Minibinder design against a Hymenobacter DUF4240 protein

Target, a DUF4240 domain-containing protein from Hymenobacter (possibly one domain of it): MEKEWKMDKQYWRSMWLSSIAELTNLDLQIEKWLDASNANPHWGYVEFMCCYFDDVFQGRKYEDFLSDGWISEAEYDCVKDWHELLDAHKAPNNENYNDLAIVNDLEWRRIVAIGVIAKEQLIKLLPSDEASQLRS

Starting minibinder, 93 residues: ETRREEHARILTQIFNVLWYKVGDPDRPITEERVEFVADAIREETEGEEDEDGRRFRAVADDFLAELRELAAAGSTMGSAHRAKREYVEEIKR

Predicted starting complex, target first:
């Protein structure tokens, strides 16, 4: 076991599943992103996207994690199309901090709905502890 | 590929272990968590004496100072994570 802070498969999968759970939960997004009384910057489109794209991938691609054995082909197949739609999404008028406009954007709502389907299929493949993480 | 990209990844990985161990962006950042980050950065920069290493340590010191202010103010892990993202971007610049 190397350094305590070193990213391993277990931590990576926990981050990966956590970010999927947040990005596929429109009710949470509406509740937390639009709460003017909460100054925590985590609750917004930009931070949810950064948690997924910056923290999980860190400049790499799903193919790299497949090569490392950190994700299976079956798991990747569940999320691949959703991932590509998420990656291509642009906030209305390029206003990435306009959370109200984003949660009402039809394209965003469609991407989230596709993500829910991907999540439901992924849950069927996961070990029970990881499946429980996605359900919560 | 670049040293700056490598440094940005190192800072991201260090903070991500802390971030996902806590799991709750609304929880306050604590002095213990700041010390975890400080110790990890010190370990990763040990022996890096070139210009890139000095630059990384300078940005990291500014980040740690901000984390200490956030902890003293009772601020959240979400605020600390936002700060990490900004300093990661500064490293890449």
């Amino acid at each position: 076991m190397e350094k305590e802070w070193k990213m391993d498969k277990q931590y990576w999968r926990s981050m990966w599943l956590s970010s999927i759970a947040e990005l596929t939960n429109l009710d949470l997004q509406i509740e937390k992103w639009l709460d003017a009384s909460n100054a925590n910057p985590h609750w917004g489109y930009v931070e949810f996207m950064c948690c997924y794209f910056d923290d999980v991938f860190q400049g790499r691609k799903y193919e790299d994690f497949l090569s490392d054995g950190w994700i299976s082909e079956a798991e990747y197949d569940c999320v691949k199309d959703w991932h590509e739609l998420l990656d291509a999404h642009k906030a209305p008028n390029n206003e990435n901090y306009n959370d109200l406009a984003i949660v009402n954007d039809l394209e965003w709502r469609r991407i989230v709905a596709i993500g829910v389907i991907a999540k439901e299929q992924l849950i069927k493949l996961l070990p029970s502890d990881e499946a429980s993480q996605l359900r919560s | 590929e670049t040293r700056r990209e490598e440094h940005a990844r190192i800072l991201t990985q260090i903070f991500n272990v802390l971030w996902y161990k806590v799991g709750d962006p609304d929880r306050p950042i604590t002095e213990e968590r700041v010390e975890f980050v400080a110790d990890a950065i010190r370990e990763e920069t040990e022996g890096e004496e070139d210009e890139d290493g000095r630059r990384f340590r300078a940005v990291a010191d500014d980040f740690l100072a901000e984390l200490r202010e956030l902890a003293a103010a009772g601020s959240t892990m979400g605020s600390a994570h936002r700060a990490k993202r900004e300093y990661v971007e500064e490293i890449k610049r």

The site includes the target's N-terminal loop around W5, a helix carrying Y11 and M15, a loop from N40 to W43, and an acidic stretch with E47, D54 and D55, followed by Q58. The starting binder meets it with helices 1, 2 and 4 and the loop after helix 1.

All structures and binding effects here come from computation, and none is an experimental result. Each mutant is made from and compared with the parent, the best design so far, and its swaps are dropped unless it becomes the new parent. Swaps are always in the binder and come in pairs, so their separate effects are uncertain.

Mutant 1. N16→D and K21→L, both in helix 1. N16 rests against target M15 and D55 and hydrogen-bonds to the D55 backbone, while K21 forms a salt bridge with target E4. Predicted binding is weaker. D16 loses the hydrogen bond and puts a negative charge beside D55, and L21 only grazes target Y11. Either charge repulsion or the missing salt bridge could be responsible.

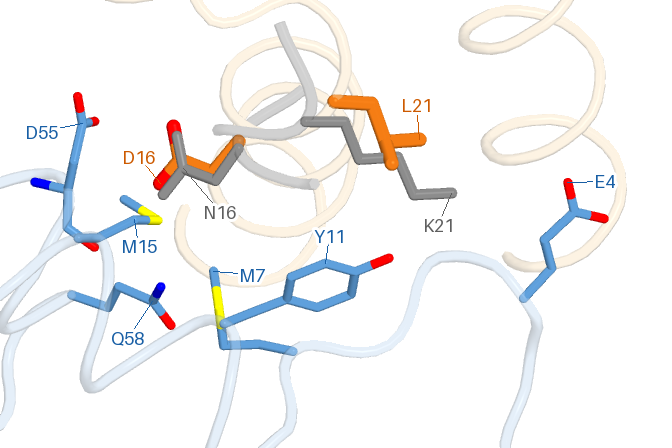
N16→D and K21→L near target E4, Y11, M15 and D55; in close-ups, old side chains are gray, new ones orange and target residues blue. These views use one predicted model apiece and draw its polar contacts as dashes; the text goes by what most predictions agree on, which may be fewer bonds.

Mutant 2. Y20→W in helix 1 and H81→F in helix 4. Y20 brushes target S14 and M15, and H81 hydrogen-bonds to target E47 and D55. Predicted affinity falls sharply. The mutant cannot be placed reliably on the target, so its contacts are unknown. Phenylalanine offers no hydrogen bond to those acids, and tryptophan may be too bulky at position 20.

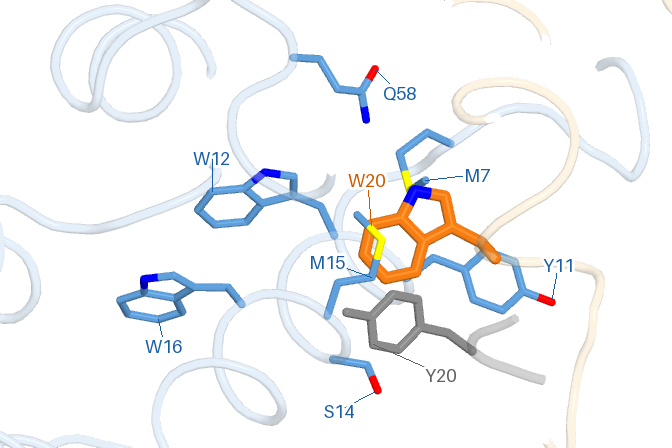
Y20→W, laid onto the parent's pose, near target Y11, S14 and M15.

Mutant 3. S79→E and R85→M, both in helix 4. S79 touches target P41, and R85 pairs with target E47 and lies against C50. Computed binding goes down a long way. The contacts with P41 and C50 survive, but the salt bridge is gone. Both swaps make this helix more negative, which probably suits the target's acidic stretch poorly.

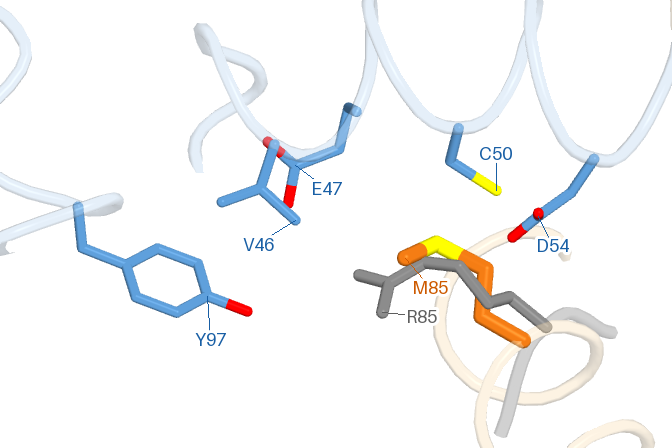
R85→M with target V46, E47, C50 and D54.

Mutant 4. G23→R in the loop after helix 1 and S79→H in helix 4. G23 has no lasting contact with the target, and S79 touches target P41. Predicted binding is stronger, and this mutant becomes the parent. H79 covers target N40 as well as P41, while R23 just reaches target S18. The ring's wider contact may help, as may a positive charge near target E22.

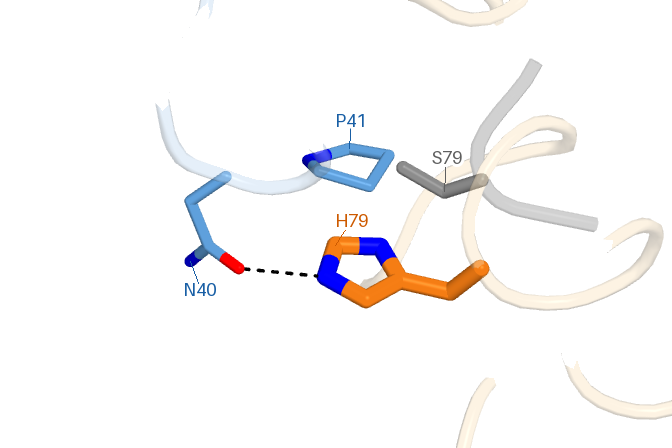
S79→H with target N40 and P41.

Mutant 5. R23→E in the loop and E43→N in helix 2. R23 grazes target S18, and E43 lies against target K3 and W5. The pair is predicted to be damaging. Neither new residue keeps steady contact with the target. Asparagine is probably too short to cover W5, and glutamate at 23 may be repelled by target E22.

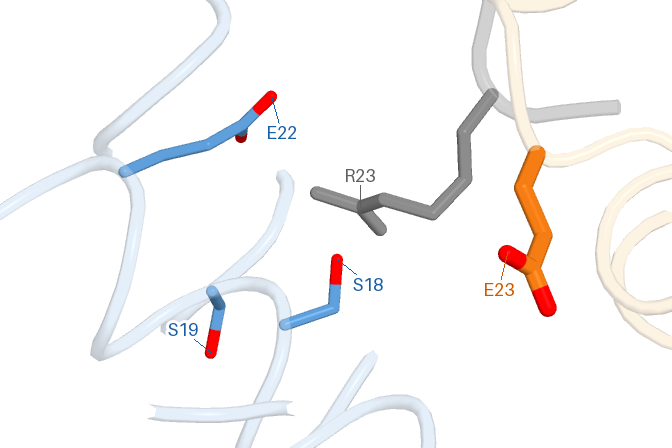
R23→E near target S18, S19 and E22.

Mutant 6. R9→F in helix 1 and E43→W in helix 2. R9 leans on target Q58, and E43 on target K3 and W5. Predicted binding is much weaker. F9 touches Q58 and target R60, and W43 of the binder keeps both of the glutamate's neighbors, so the contacts do not explain the drop. Removing a negative charge beside K3 may contribute.

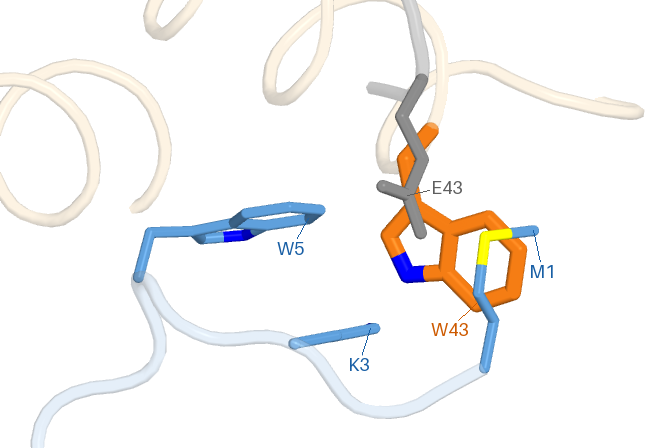
E43→W with target M1, K3 and W5.

Mutant 7. R9→T in helix 1 and H79→Y in helix 4. R9 sits against target Q58, and H79 against target N40 and P41. The swaps are predicted to be tolerated, with no clear gain, so the parent stays. T9 scarcely reaches Q58, while Y79 keeps the histidine's contacts and hydrogen-bonds to the backbone of target A39. Either ring seems to serve at 79, though a gain there could mask a loss at 9.

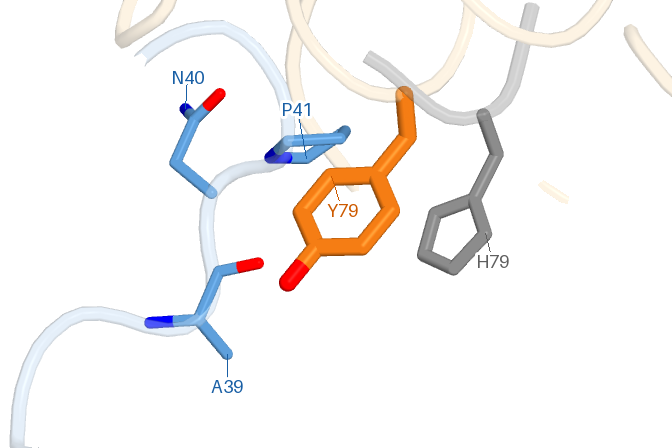
H79→Y with target A39, N40 and P41.

Mutant 8. D26→T in the loop and K84→S in helix 4. In this parent D26 only skims target K32, while K84 forms a salt bridge with target D55. Predicted affinity falls. Both new residues lose touch with the target. Binder R85 shifts from target E47 to D55, and binder R82 takes over E47, but this apparently does not make up for the lost contacts.

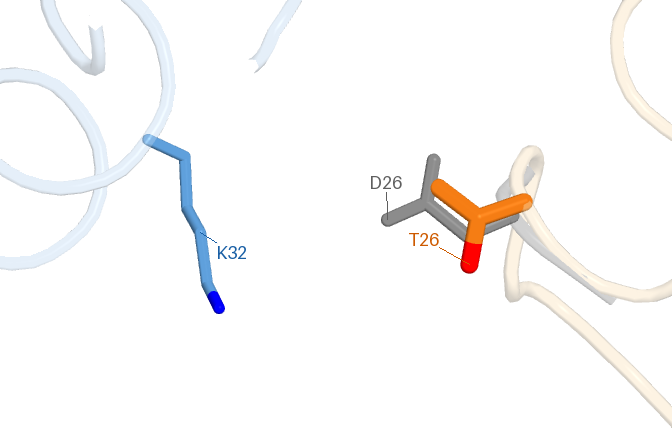
D26→T near target K32.

Mutant 9. R23→S in the loop and F36→L in helix 2. R23 lightly touches target S18, and F36 rests on target E4 and W5. Computed binding goes down steeply. S23 just brushes target E22, and L36 has no steady partner. The smaller leucine probably leaves W5 less covered, and the loss of arginine's charge may add to the cost.

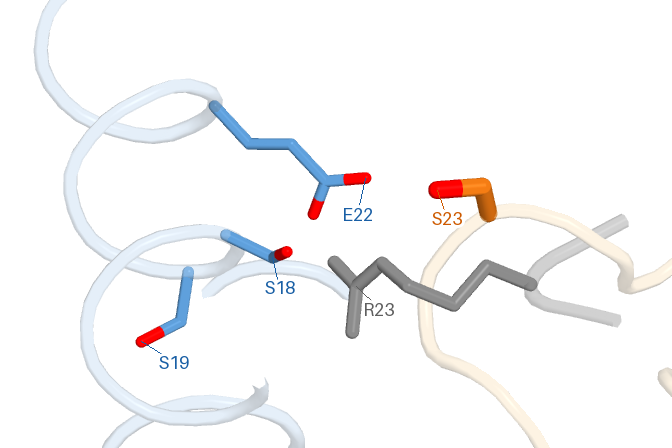
R23→S near target S18, S19 and E22.

Mutant 10. V17→E in helix 1 and E44→P in helix 2. V17 nestles against target W5 and Y11, with a backbone hydrogen bond to Y11. E44 touches target K3 and W5, forming a salt bridge with the first and a hydrogen bond with the second. The pair is predicted to be very damaging. E17 only grazes Y11, and P44 touches W5 but makes neither polar bond. A charge probably fits poorly between the aromatic rings, and proline may also distort helix 2.

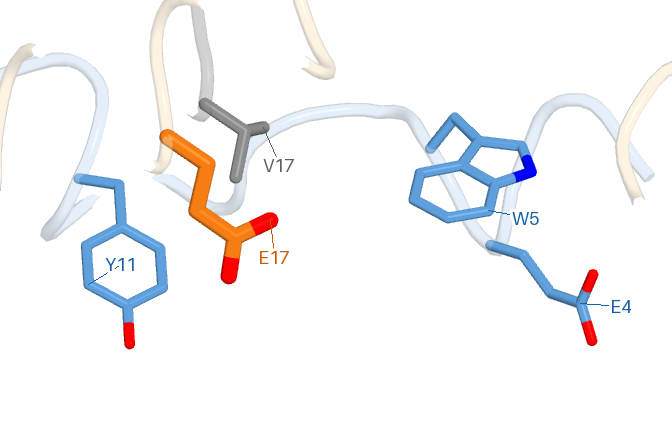
V17→E with target E4, W5 and Y11.

Mutant 11. I14→M in helix 1 and R23→E in the loop. I14 lies against target W5, and R23 brushes target S18. Predicted binding is weaker. M14 still touches W5, although binder A40 no longer does, and E23 again finds no partner. Both mutants carrying E23 fare worse, which casts suspicion on the charge reversal without isolating it.

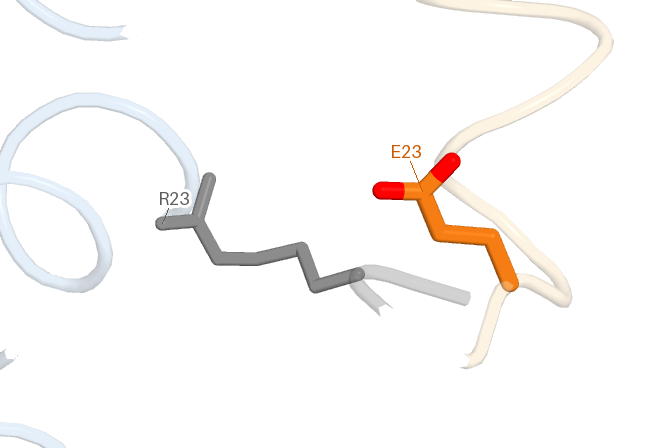
R23→E, with the old binder laid onto the new pose and no target residue close enough to draw.

Mutant 12. Y20→H in helix 1 and R33→D in helix 2. Y20 now rests on target Y11 and M15, while R33 makes no steady target contact. Predicted affinity rises, making this the new parent. H20 stays against Y11 and hydrogen-bonds to target S14, and binder R9 gains a hydrogen bond to the backbone of target Q58. The smaller polar ring plausibly fits better here, although D33, still out of contact, could act indirectly.

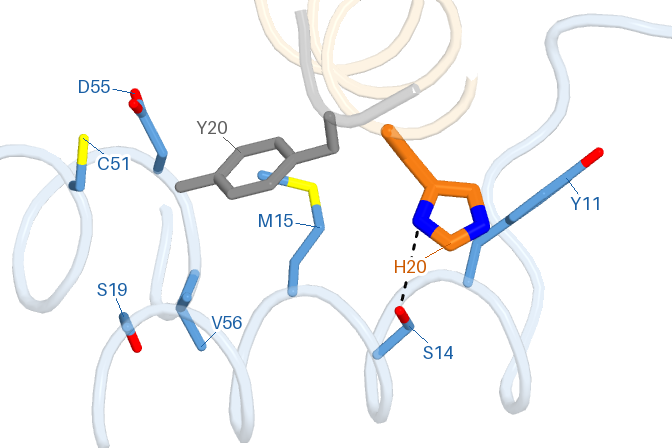
Y20→H with target Y11, S14 and M15.

Mutant 13. F36→W and R42→A, both in helix 2. F36 covers target E4 and W5, and R42 has no regular target partner. Computed binding is essentially unchanged, and the parent is kept. W36 preserves both contacts and adds a hydrogen bond to E4, while A42 stays clear of the target. Set beside the leucine of mutant 9, this suggests that an aromatic ring is what matters at 36.

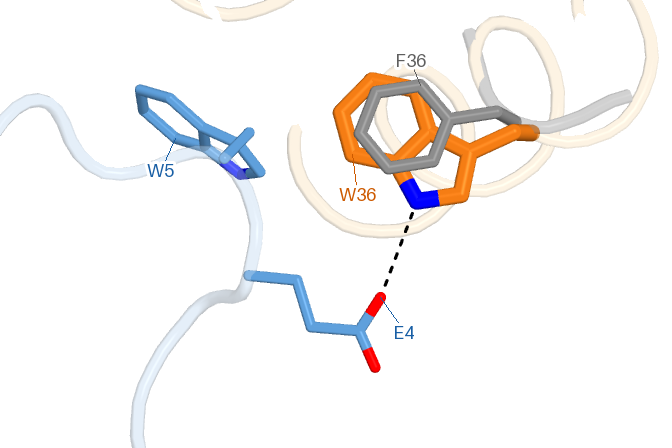
F36→W with target E4 and W5.

Mutant 14. P25→N in the loop and R85→N in helix 4. P25 touches target H42 and W43, and its backbone hydrogen-bonds to target N40. R85 forms salt bridges with target E47, D54 and D55 and touches C50. Computed binding goes down. N25 retains only W43, and N85 only C50. As in mutant 3, a neutral residue at 85 forfeits charge pairing, a likely cost, and the loop may also miss proline's rigidity.

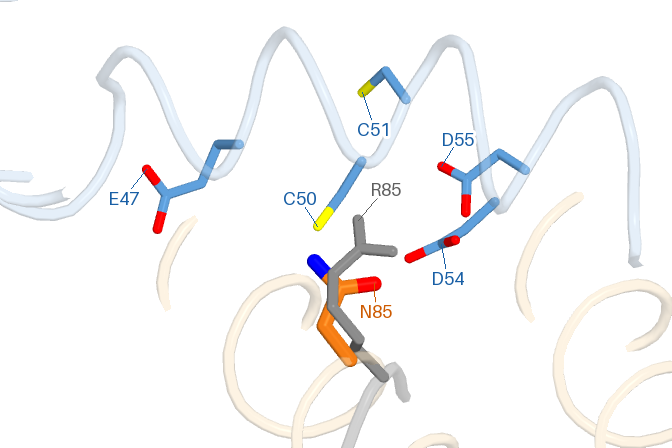
R85→N with target E47, C50, D54 and D55.

Mutant 15. P25→L in the loop and G78→L in helix 4. P25 contacts target N40, H42 and W43, while G78 skims target N40, P41 and H42. The swaps are predicted to be damaging. L25 touches target W43 and E47 but loses the bond to N40, and L78 presses against H42 and E47. Hydrophobic bulk beside E47 may crowd that acid and deprive it of water.

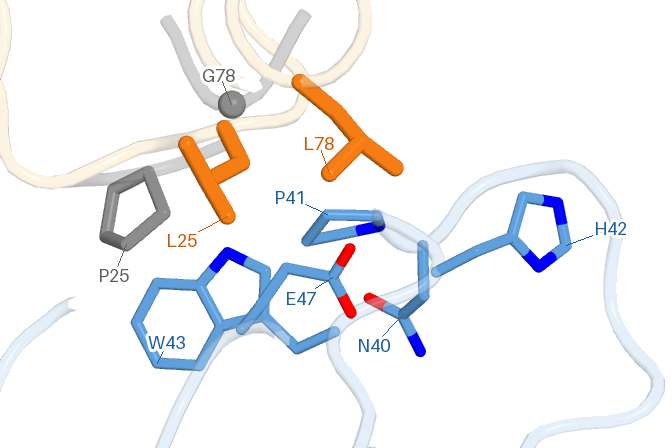
P25→L and G78→L with target N40, P41, H42, W43 and E47.

Mutant 16. V17→Y in helix 1 and H81→R in helix 4. V17 touches target W5, and H81 hydrogen-bonds to target D55. Predicted affinity holds about level, so the parent stays. Y17 spreads across target E4, W5 and Y11, and R81 lies against target C51 and forms a salt bridge with D55. Position 17 appears to have room for a ring, and arginine seems able to replace histidine as a partner for the acid.

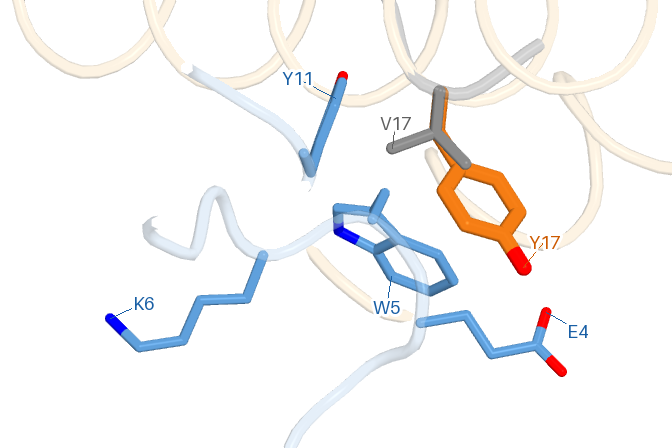
V17→Y with target E4, W5, K6 and Y11.

Mutant 17. V17→W in helix 1 and G78→F in helix 4. V17 sits against target W5, and G78 lightly touches target N40, P41 and H42. Predicted affinity falls a great deal. W17 reaches the same target residues as the tyrosine did, F78 pushes against target P41, H42, W43 and E47, and binder N16 loses target M7 and M15. Given mutants 15 and 16, crowding at 78 is the likelier cause, though tryptophan may also be too large at 17.

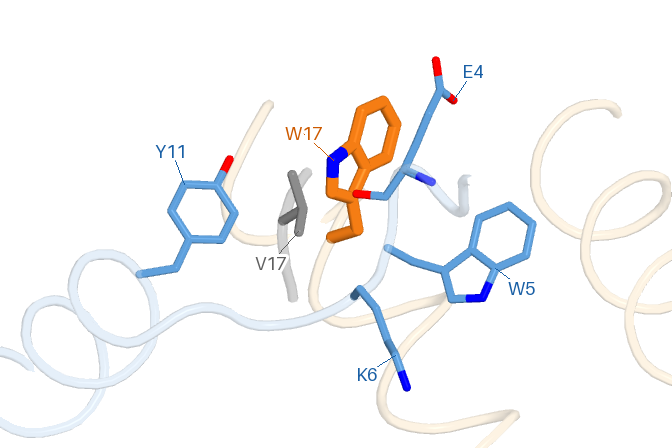
V17→W with target E4, W5, K6 and Y11.

Mutant 18. R9→W and I14→F, both in helix 1. R9 rests on target Q58 and hydrogen-bonds to its backbone, despite the like charge of target R60 nearby. I14 touches target W5. Predicted binding is weaker. W9 lies against Q58 and R60 without that hydrogen bond, and F14 stays on W5. Binder N16 loses its bond to the target D55 backbone and binder E44 its salt bridge to target K3, so the larger rings may disturb how the helices sit.

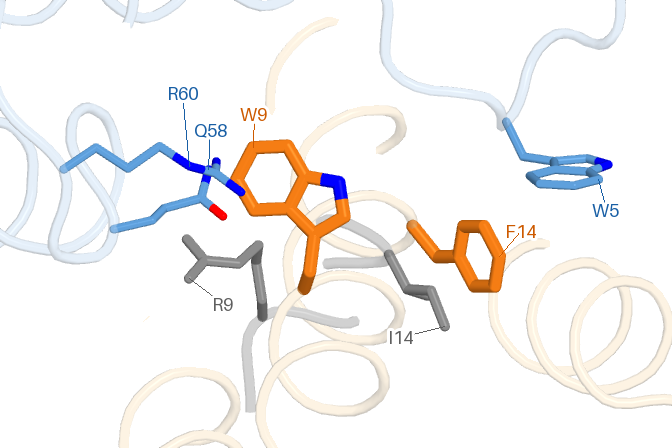
R9→W and I14→F with target W5, Q58 and R60.

Mutant 19. V22→T in helix 1 and E48→L in the loop after helix 2. Neither old residue has steady contact with the target. The pair is predicted to be advantageous, and the mutant becomes the parent. The new residues also stay off the target, but binder N16 gains a backbone hydrogen bond to target Y11, and binder W19 moves from target H42 to W43. The effect is presumably indirect, and the contacts give no clear cause.

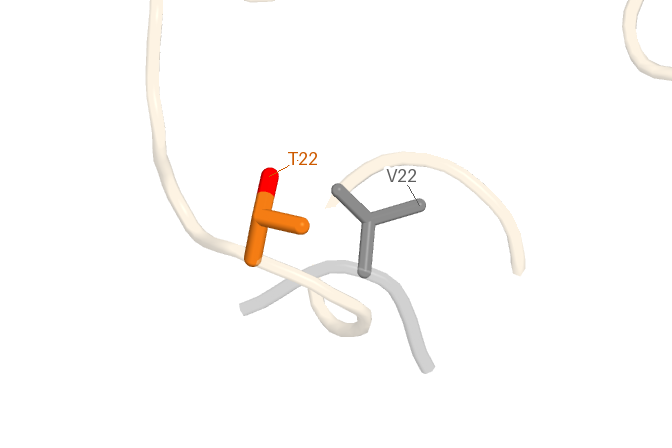
V22→T, with no target residue close enough to draw.

The best design overall is mutant 19, which carries Y20→H, V22→T, G23→R, R33→D, E48→L and S79→H. Its predicted binding is much stronger than that of the starting design, and its interface is modelled with confidence.

Final sequence: ETRREEHARILTQIFNVLWHKTRDPDRPITEEDVEFVADAIREETEGLEDEDGRRFRAVADDFLAELRELAAAGSTMGHAHRAKREYVEEIKR

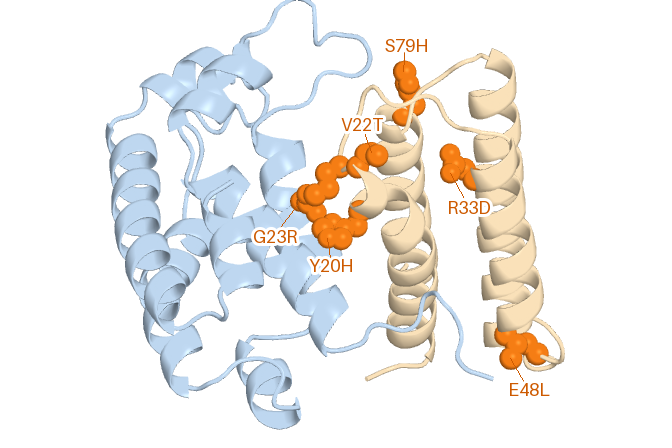
The final complex, with the target pale blue, the binder pale orange and side chains that differ from the start as orange spheres.

What the target wants from a binder

The predictions favor enclosing target W5 with binder Q13, I14, V17, F36, A40, E43 and E44. This patch suits an aromatic ring at 36, valine or tyrosine at 17, and glutamates at 43 and 44 beside target K3.

Across the target's acidic stretch, they favor positive charges and hydrogen-bond donors on helix 4: histidine or arginine at 81, and R82, K84 and R85. In the final model, R82 pairs with target E47, and H81 and K84 engage target D55. Binder N16 bonds to the D55 backbone, while R9, T12 and Q13 meet target Q58.

Elsewhere they favor histidine at 20 against target Y11, S14 and M15, arginine at 23 pairing with target E22, W19 and P25 against target W43, and histidine or tyrosine at 79 over target N40 and P41.

The swaps to avoid, each judged only as part of a pair, are acids at binder positions 16, 17, 23 and 79, neutral residues at 84 and 85, and proline at 44. The predictions also disfavor bulk in place of G78 and large aromatics at 9, 14 and 43, even where these keep or add contact with the target.